Client: The target is a bacterial DUF1572 domain-containing protein: MTKSFIENYHADALSSFCNAKKLAERAIEQVSDEEFFATIDEEANSVALIVKHIAGNLRSRWSDFLTNDGEKADRNRDTEFELIEDTRASLMQFWEEGWQILFSAIEPLTEEDFSKTVTIRGEPHSIIEAINRQLTHYSYHVGQIVFLAKHFRSNEWKTLSIAKNRSAEFNQFVGSGKAGDKKGVEGGLDFSDRDGNP

The starting nanobody is: QVQLQESGGGLVQPGGSLRLSCAASGSSSNVLLMGWYRQPPGKQREWVATINDMGDTFYADSVKGRFAISRDNAKNTVYLQMNDLKPEDTAVYYCNALLGGRRSWGQGTQVTVSS

Structure prediction before any mutation:
């Protein structure tokens, strides 16, 4: 049974981070390598850059969470628009390492730990405050990833289908209701992060 | 409510291996997180490993590289493969499941690592 408010909050926070990670990954896995790095315009963030940002924040915020401000010196803002050495594989590894750090910091928290205060950018925060701050921050960026993924899939489907100029064969296939095999746009992104389920 | 049943504990020599399992019953197929905590003699319960319903795994530093968590979603069963066991791994191991924002616990299974 549920024992205390803190125990319930701790479980809910873990659920919420897990679902945010899951939703982002479901969106990420549905874009091509080119789309992963693409931008809507010259100044927009790509999925890749958002992944890099979240992963870096996960690392700096959650390493030694109870004793460290989380403003790590190895975070270098001068290189944040330099994806020269980053690949999709290296960024997704960095992403996974970041979430490892978060869960390793939050899972072991005890009720006693929740009475402590941490410092974020020199300002005292309760543990609940710190967790809520980061959950809000990551959920915001996950929303951006989902939006971009849906945009690129819709955009690519239209370009691929039209540009190949296989109109007769494609029209017949679509008209039959069997378009899903080749990559149905209707076989699309599932954005449900709380699958209620059968 | 979710009911959890652990098995696989026992006595083992240092360097040995054990495989724990834990079946969840009374739940839908949507147990979000499953995992293991342990309580060493005279100490507080501590986190060991967690696995989500997509197969992502998370480990405490003390067991990383030695323990491997896995799950069978069709059976709502989680496993903990424990290799290279050390005396400090001696503890009661508790299965847990996180569903609907609430954590459920098993009764625990004893693991003793002794020469």

Consultant: Every structure and binding verdict here comes from prediction, not measurement.

Client: Numbering each chain sequentially, binder Phe58 in CDR2 rests against target Trp99, Gln100 and Phe103. Does Phe58→Ile undermine what the starting design does well?

Consultant: Yes, severely, in the prediction. No reliable binding pose emerges. The smaller, branched side chain probably cannot cover this stretch of helix as the flat ring does.

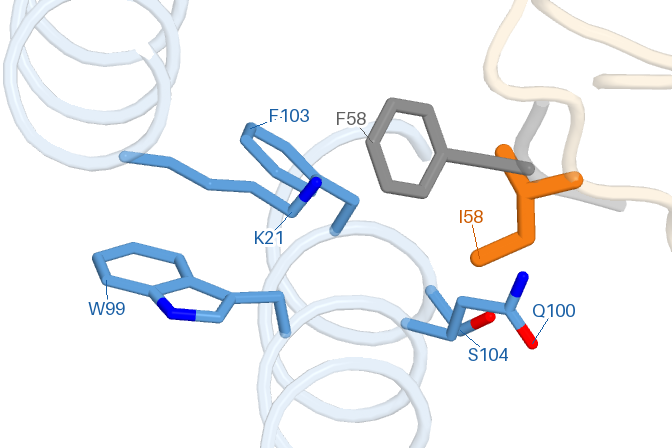
Phe58→Ile near target Trp99, Gln100 and Phe103, with the old side chain gray, the new one orange and target residues blue. Here and below, any dashes link polar atoms that lie close in one sampled model; a bond that most other predictions lack is treated as absent in the text.

Client: Leu33 in CDR1 touches target Leu14 and Cys18. Would binding be better or worse after Leu33→Phe?

Consultant: Far worse, as modelled, with no convincing placement on the target. A rigid ring may be too bulky here.

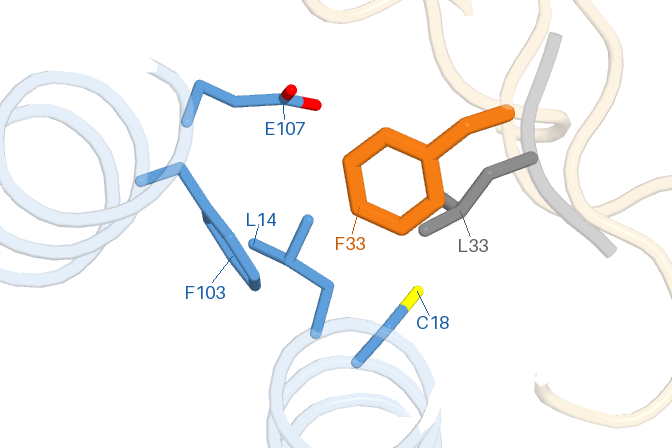
Leu33→Phe near target Leu14, Cys18 and Phe103.

Client: Tyr59 in CDR2 hydrogen-bonds through its backbone to target Ser104. Is Tyr59→Asn positive, negative or null for affinity?

Consultant: Predicted to be strongly negative, and the pose becomes uncertain. Asparagine has the same backbone, so that bond alone does not explain the loss.

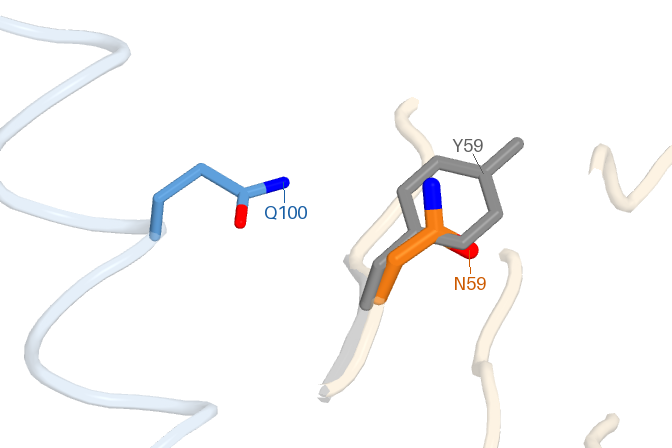
Tyr59→Asn laid onto the earlier design's pose, near target Gln100.

Client: How does Leu33→Met, at the contact with target Leu14 and Cys18, stack up against the start?

Consultant: Ahead on predicted binding, so this candidate becomes the working design. Methionine keeps both contacts and adds target Phe103. Its longer, flexible chain seems able to span these hydrophobic residues.

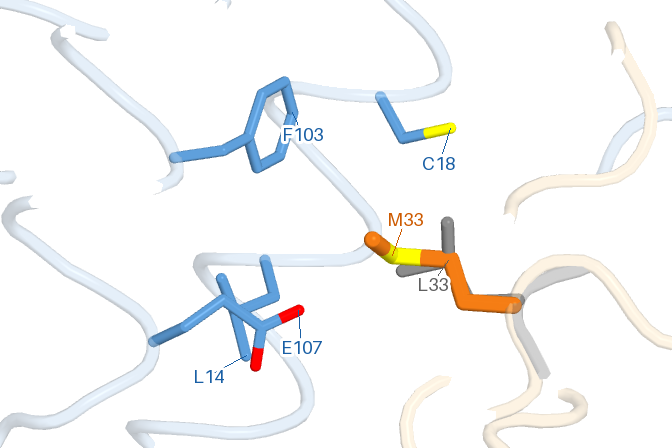
Leu33→Met near target Leu14, Cys18 and Phe103.

Client: Binder Phe58 now touches target Gln100 and Phe103. Does Phe58→Ile undermine this working design?

Consultant: Yes, computed binding weakens. Isoleucine meets target Phe103 and Ser104 but leaves Gln100, which suggests a poorer fit than the ring provides.

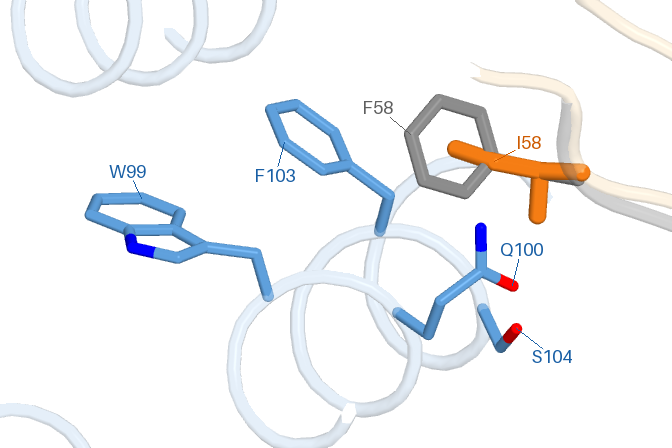
Phe58→Ile near target Gln100, Phe103 and Ser104.

Client: Thr50 in CDR2 sits against target Glu107 and hydrogen-bonds to it. Better or worse after Thr50→Ile?

Consultant: Much worse, by prediction, with no dependable pose. Isoleucine removes the hydroxyl, probably leaving the carboxylate beside a greasy group that cannot bond to it.

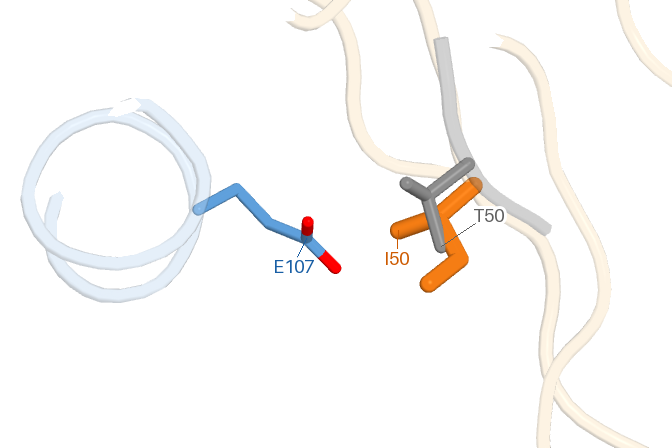
Thr50→Ile near target Glu107.

Client: Gly100 in CDR3 has no consistent target contact. How would you rate Gly100→Asp?

Consultant: Positive for predicted affinity, and it joins Met33 in the working design. Aspartate makes no lasting contact either, so contacts do not explain the gain. It might restrict the loop's flexibility.

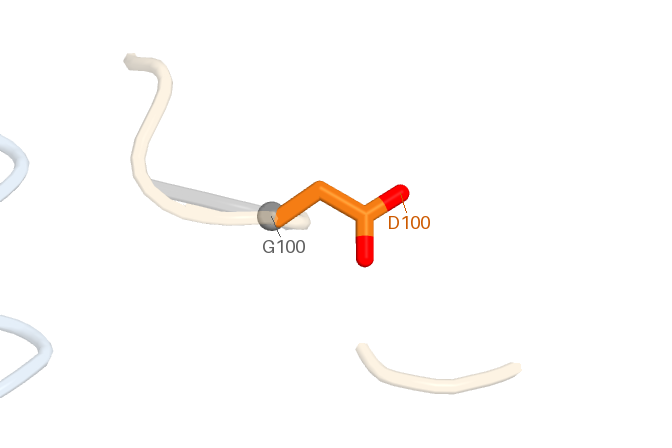
Gly100→Asp, with no target residue close enough to draw.

Client: How does Phe58→Gly, removing the ring beside target Gln100 and Phe103, compare with the working design?

Consultant: It is predicted to fall far behind, without a credible bound arrangement. Glycine presumably leaves a gap at the interface and may loosen the backbone.

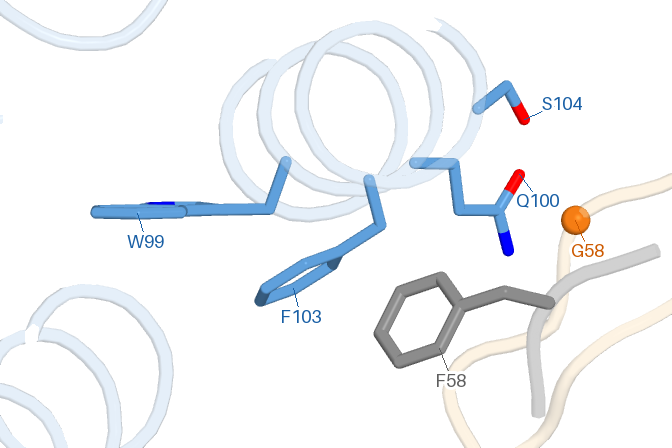
Phe58→Gly near target Trp99, Gln100 and Phe103.

Client: Leu98 in CDR3 lies against target Ala11 and Leu14. Does Leu98→Tyr undermine binding?

Consultant: Yes, a large loss is expected, and no trustworthy pose remains. This small nonpolar patch probably cannot accommodate a long ring with a polar tip.

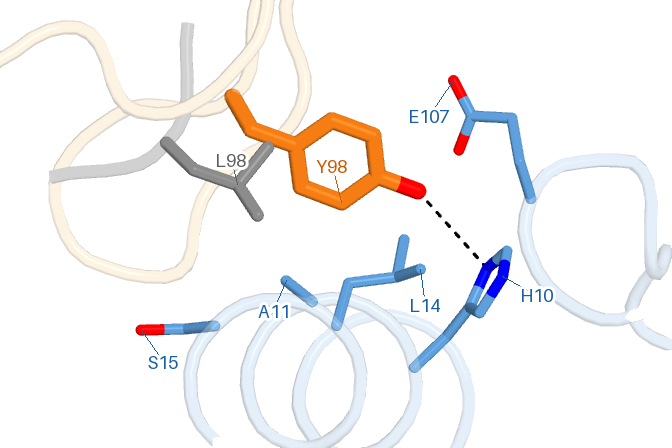
Leu98→Tyr near target His10, Ala11 and Leu14.

Client: Leu32 in CDR1 covers target Ser15, Cys18 and Asn19. Would Leu32→Asn bind better or worse?

Consultant: Worse, according to the prediction. Asparagine only grazes those residues. Although two are polar, close packing seems to matter more than matching their polarity.

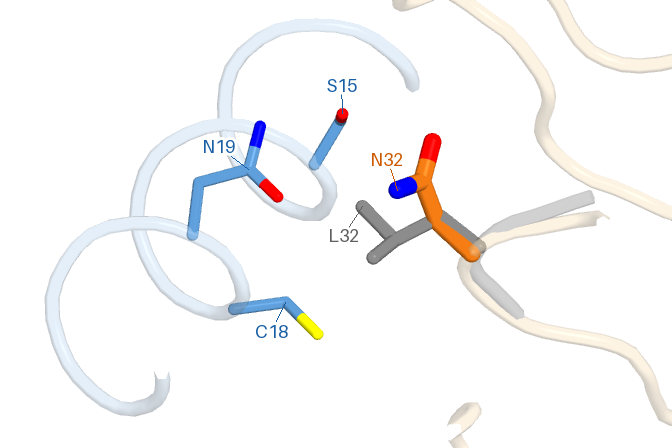
Leu32→Asn near target Ser15, Cys18 and Asn19.

Client: With Met33 and Asp100 in the binder, Phe58 still meets target Gln100 and Phe103. Rate Phe58→Ile in this setting.

Consultant: Negative for expected affinity. Isoleucine touches both and also target Glu107, but binder Tyr37 loses a hydrogen bond to that glutamate. Touching more residues need not mean fitting better.

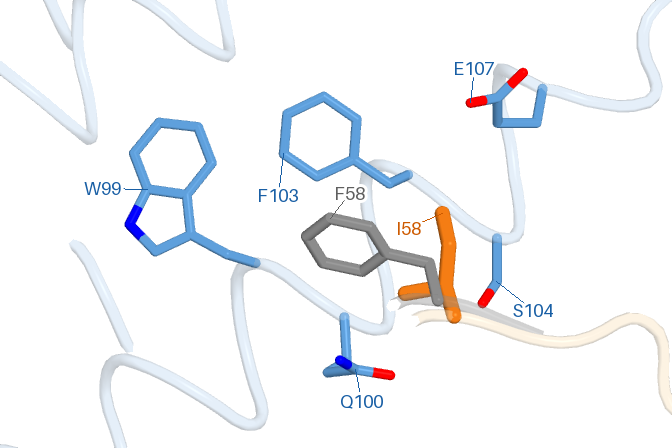
Phe58→Ile near target Gln100, Phe103 and Glu107.

Client: Binder Met33 contacts target Leu14, Cys18 and Phe103. Where does the Met33→Phe candidate stand against the working design?

Consultant: Far behind in modelled binding. The ring touches the same residues, so the partners alone give no explanation. Its rigid shape may fit less comfortably among them.

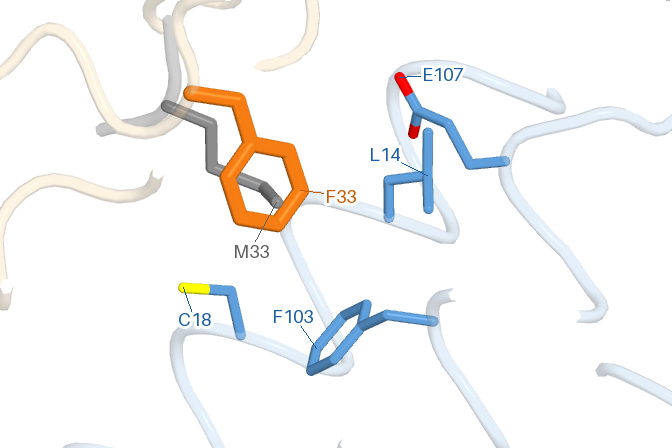
Met33→Phe near target Leu14, Cys18 and Phe103.

Client: Does Leu98→Ile undermine what the binder does well at target Ala11 and Leu14?

Consultant: No, it is predicted to build on it, and Ile98 enters the working design. Both contacts persist, while binder Arg103 loses its salt bridge to target Glu107. That does not explain a gain, though branching nearer the backbone may suit the patch.

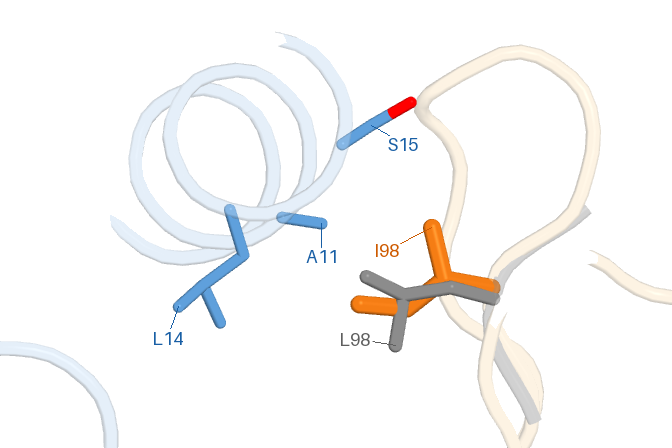
Leu98→Ile near target Ala11, Leu14 and Ser15.

Client: With Ile98 in place, binder Met33 still touches target Leu14, Cys18 and Phe103. Better or worse after Met33→Phe now?

Consultant: Worse, as computed. Those partners remain, but binder Leu32 loses target Asn19, binder Trp47 loses target Ser104, and binder Tyr37 loses its hydrogen bond to the backbone of target Glu107. The ring may nudge the surrounding surfaces apart.

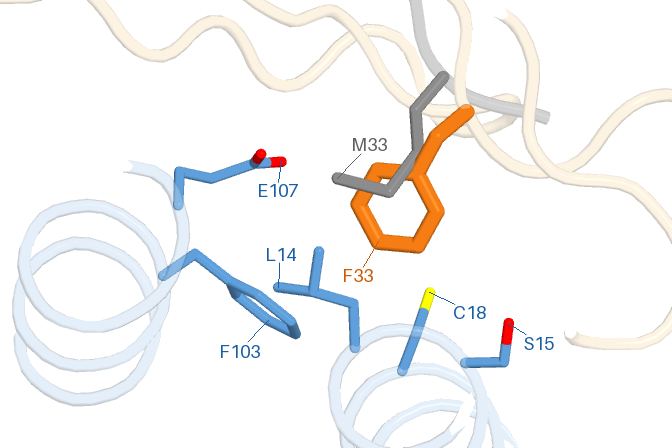
Met33→Phe near target Leu14, Cys18, Phe103 and Glu107.

Client: Asp53 in CDR2 forms a salt bridge with target Lys22. Is Asp53→Glu positive, negative or null?

Consultant: Most likely null for predicted affinity, so Asp53 stays. Glutamate keeps the bridge and leans on the lysine, while binder Met54 gains contact with target Cys18. The shared negative charge probably matters more than length.

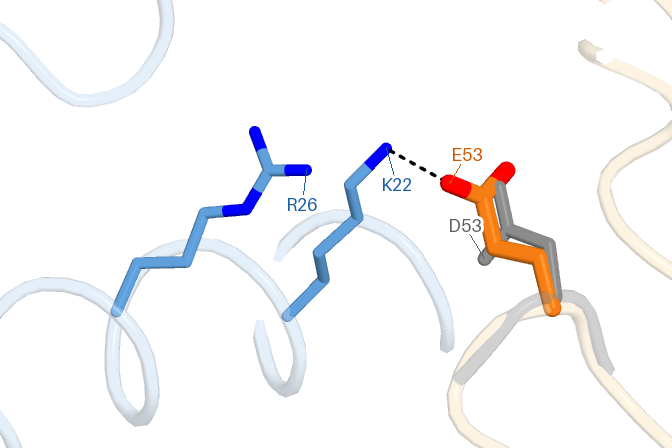
Asp53→Glu near target Lys22 and Arg26.

Client: Arg103 in CDR3 now hydrogen-bonds to target His10. How does Arg103→Asn stack up?

Consultant: Far behind the working design in predicted binding. Asparagine finds no stable partner, and the binder shifts. Its Leu32 leaves target Asn19, while its Tyr37 and Trp105 lose hydrogen bonds to the target's Glu107 backbone and Glu7, respectively. Arginine's long polar reach may steady the whole arrangement.

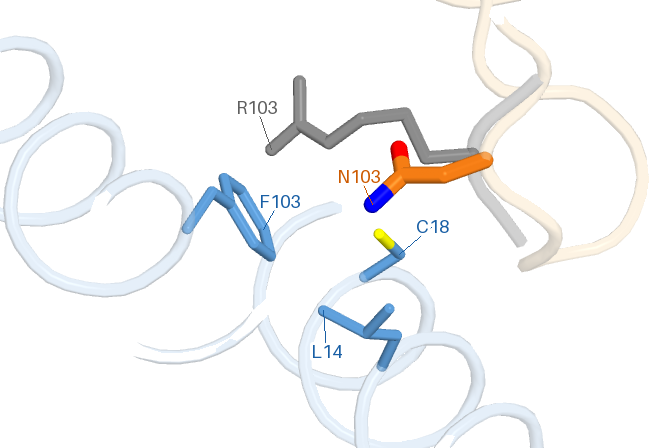
Arg103→Asn, with the old binder laid onto the new pose, near target Leu14, Cys18 and Phe103.

Client: Does Arg103→Leu, replacing that same partner of target His10, undermine the working design?

Consultant: Yes, modelled binding drops sharply. Leucine lies against target Lys3, Glu7 and Ala11 and makes a backbone hydrogen bond to Lys3. These apparently cannot replace the His10 bond or arginine's positive charge.

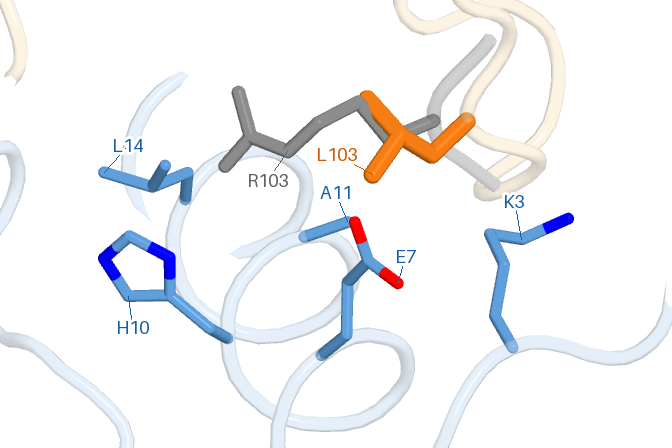
Arg103→Leu near target Lys3, Glu7, His10 and Ala11.

Client: Would Leu32→Tyr, at the contact with target Ser15, Cys18 and Asn19, bind better or worse?

Consultant: The prediction is worse. Tyrosine merely brushes target Ser15, Asn19 and Lys22, and leaves Cys18. Like asparagine, it seems unable to settle against the helix as leucine does.

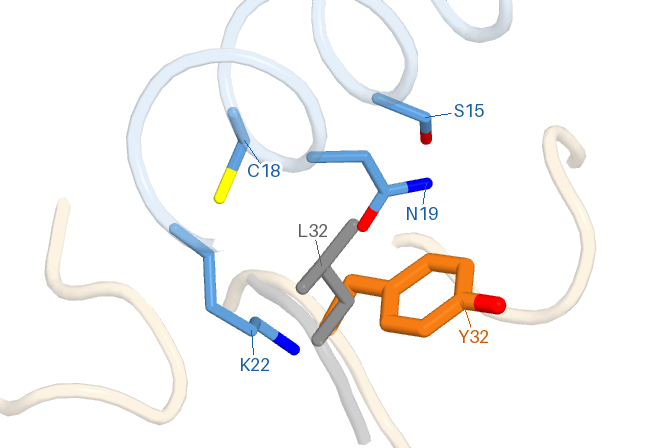
Leu32→Tyr near target Ser15, Cys18, Asn19 and Lys22.

Client: Which candidate is best overall?

Consultant: Leu33→Met/Leu98→Ile/Gly100→Asp, which has a confidently modelled interface and is predicted to bind far better than the start: QVQLQESGGGLVQPGGSLRLSCAASGSSSNVLMMGWYRQPPGKQREWVATINDMGDTFYADSVKGRFAISRDNAKNTVYLQMNDLKPEDTAVYYCNAILDGRRSWGQGTQVTVSS

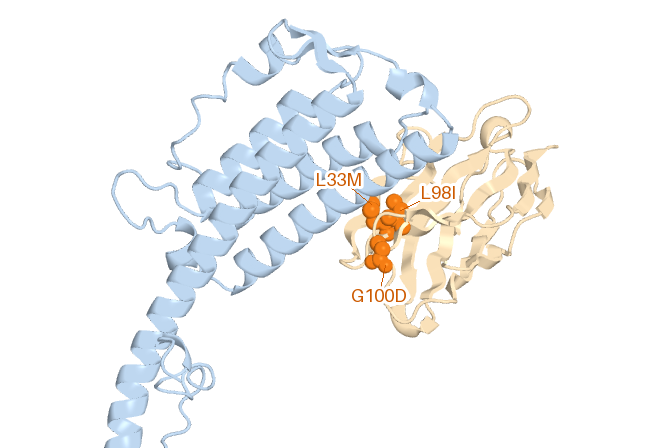
The final complex, with the target pale blue, the binder pale orange and the side chains changed from the start as orange spheres.

Client: What does this target want from a binder?

Consultant: The predictions favor closely fitted hydrophobic side chains along its helices. That means binder Leu32 on target Ser15, Cys18 and Asn19; a flexible Met33 across target Leu14, Cys18 and Phe103; an aromatic Phe58 against target Gln100 and Phe103; and a compact Ile98 on target Ala11 and Leu14.

Around these, they favor polar partners on the binder: the Thr50 hydroxyl for target Glu107, either acidic residue at 53 for target Lys22, and Arg103 for target His10. The framework's Tyr37, Trp47 and Trp105 also make contact, and binder Asp56 pairs with target Lys21, but no substitution tests them. Binder Tyr59 and Asp100 are favored for reasons the contacts leave open.

On the binder, the predictions argue against rings at 32, 33 or 98, a small polar residue at 32, shrinking Phe58, and giving up the hydrogen-bonding side chains of Thr50 or Arg103.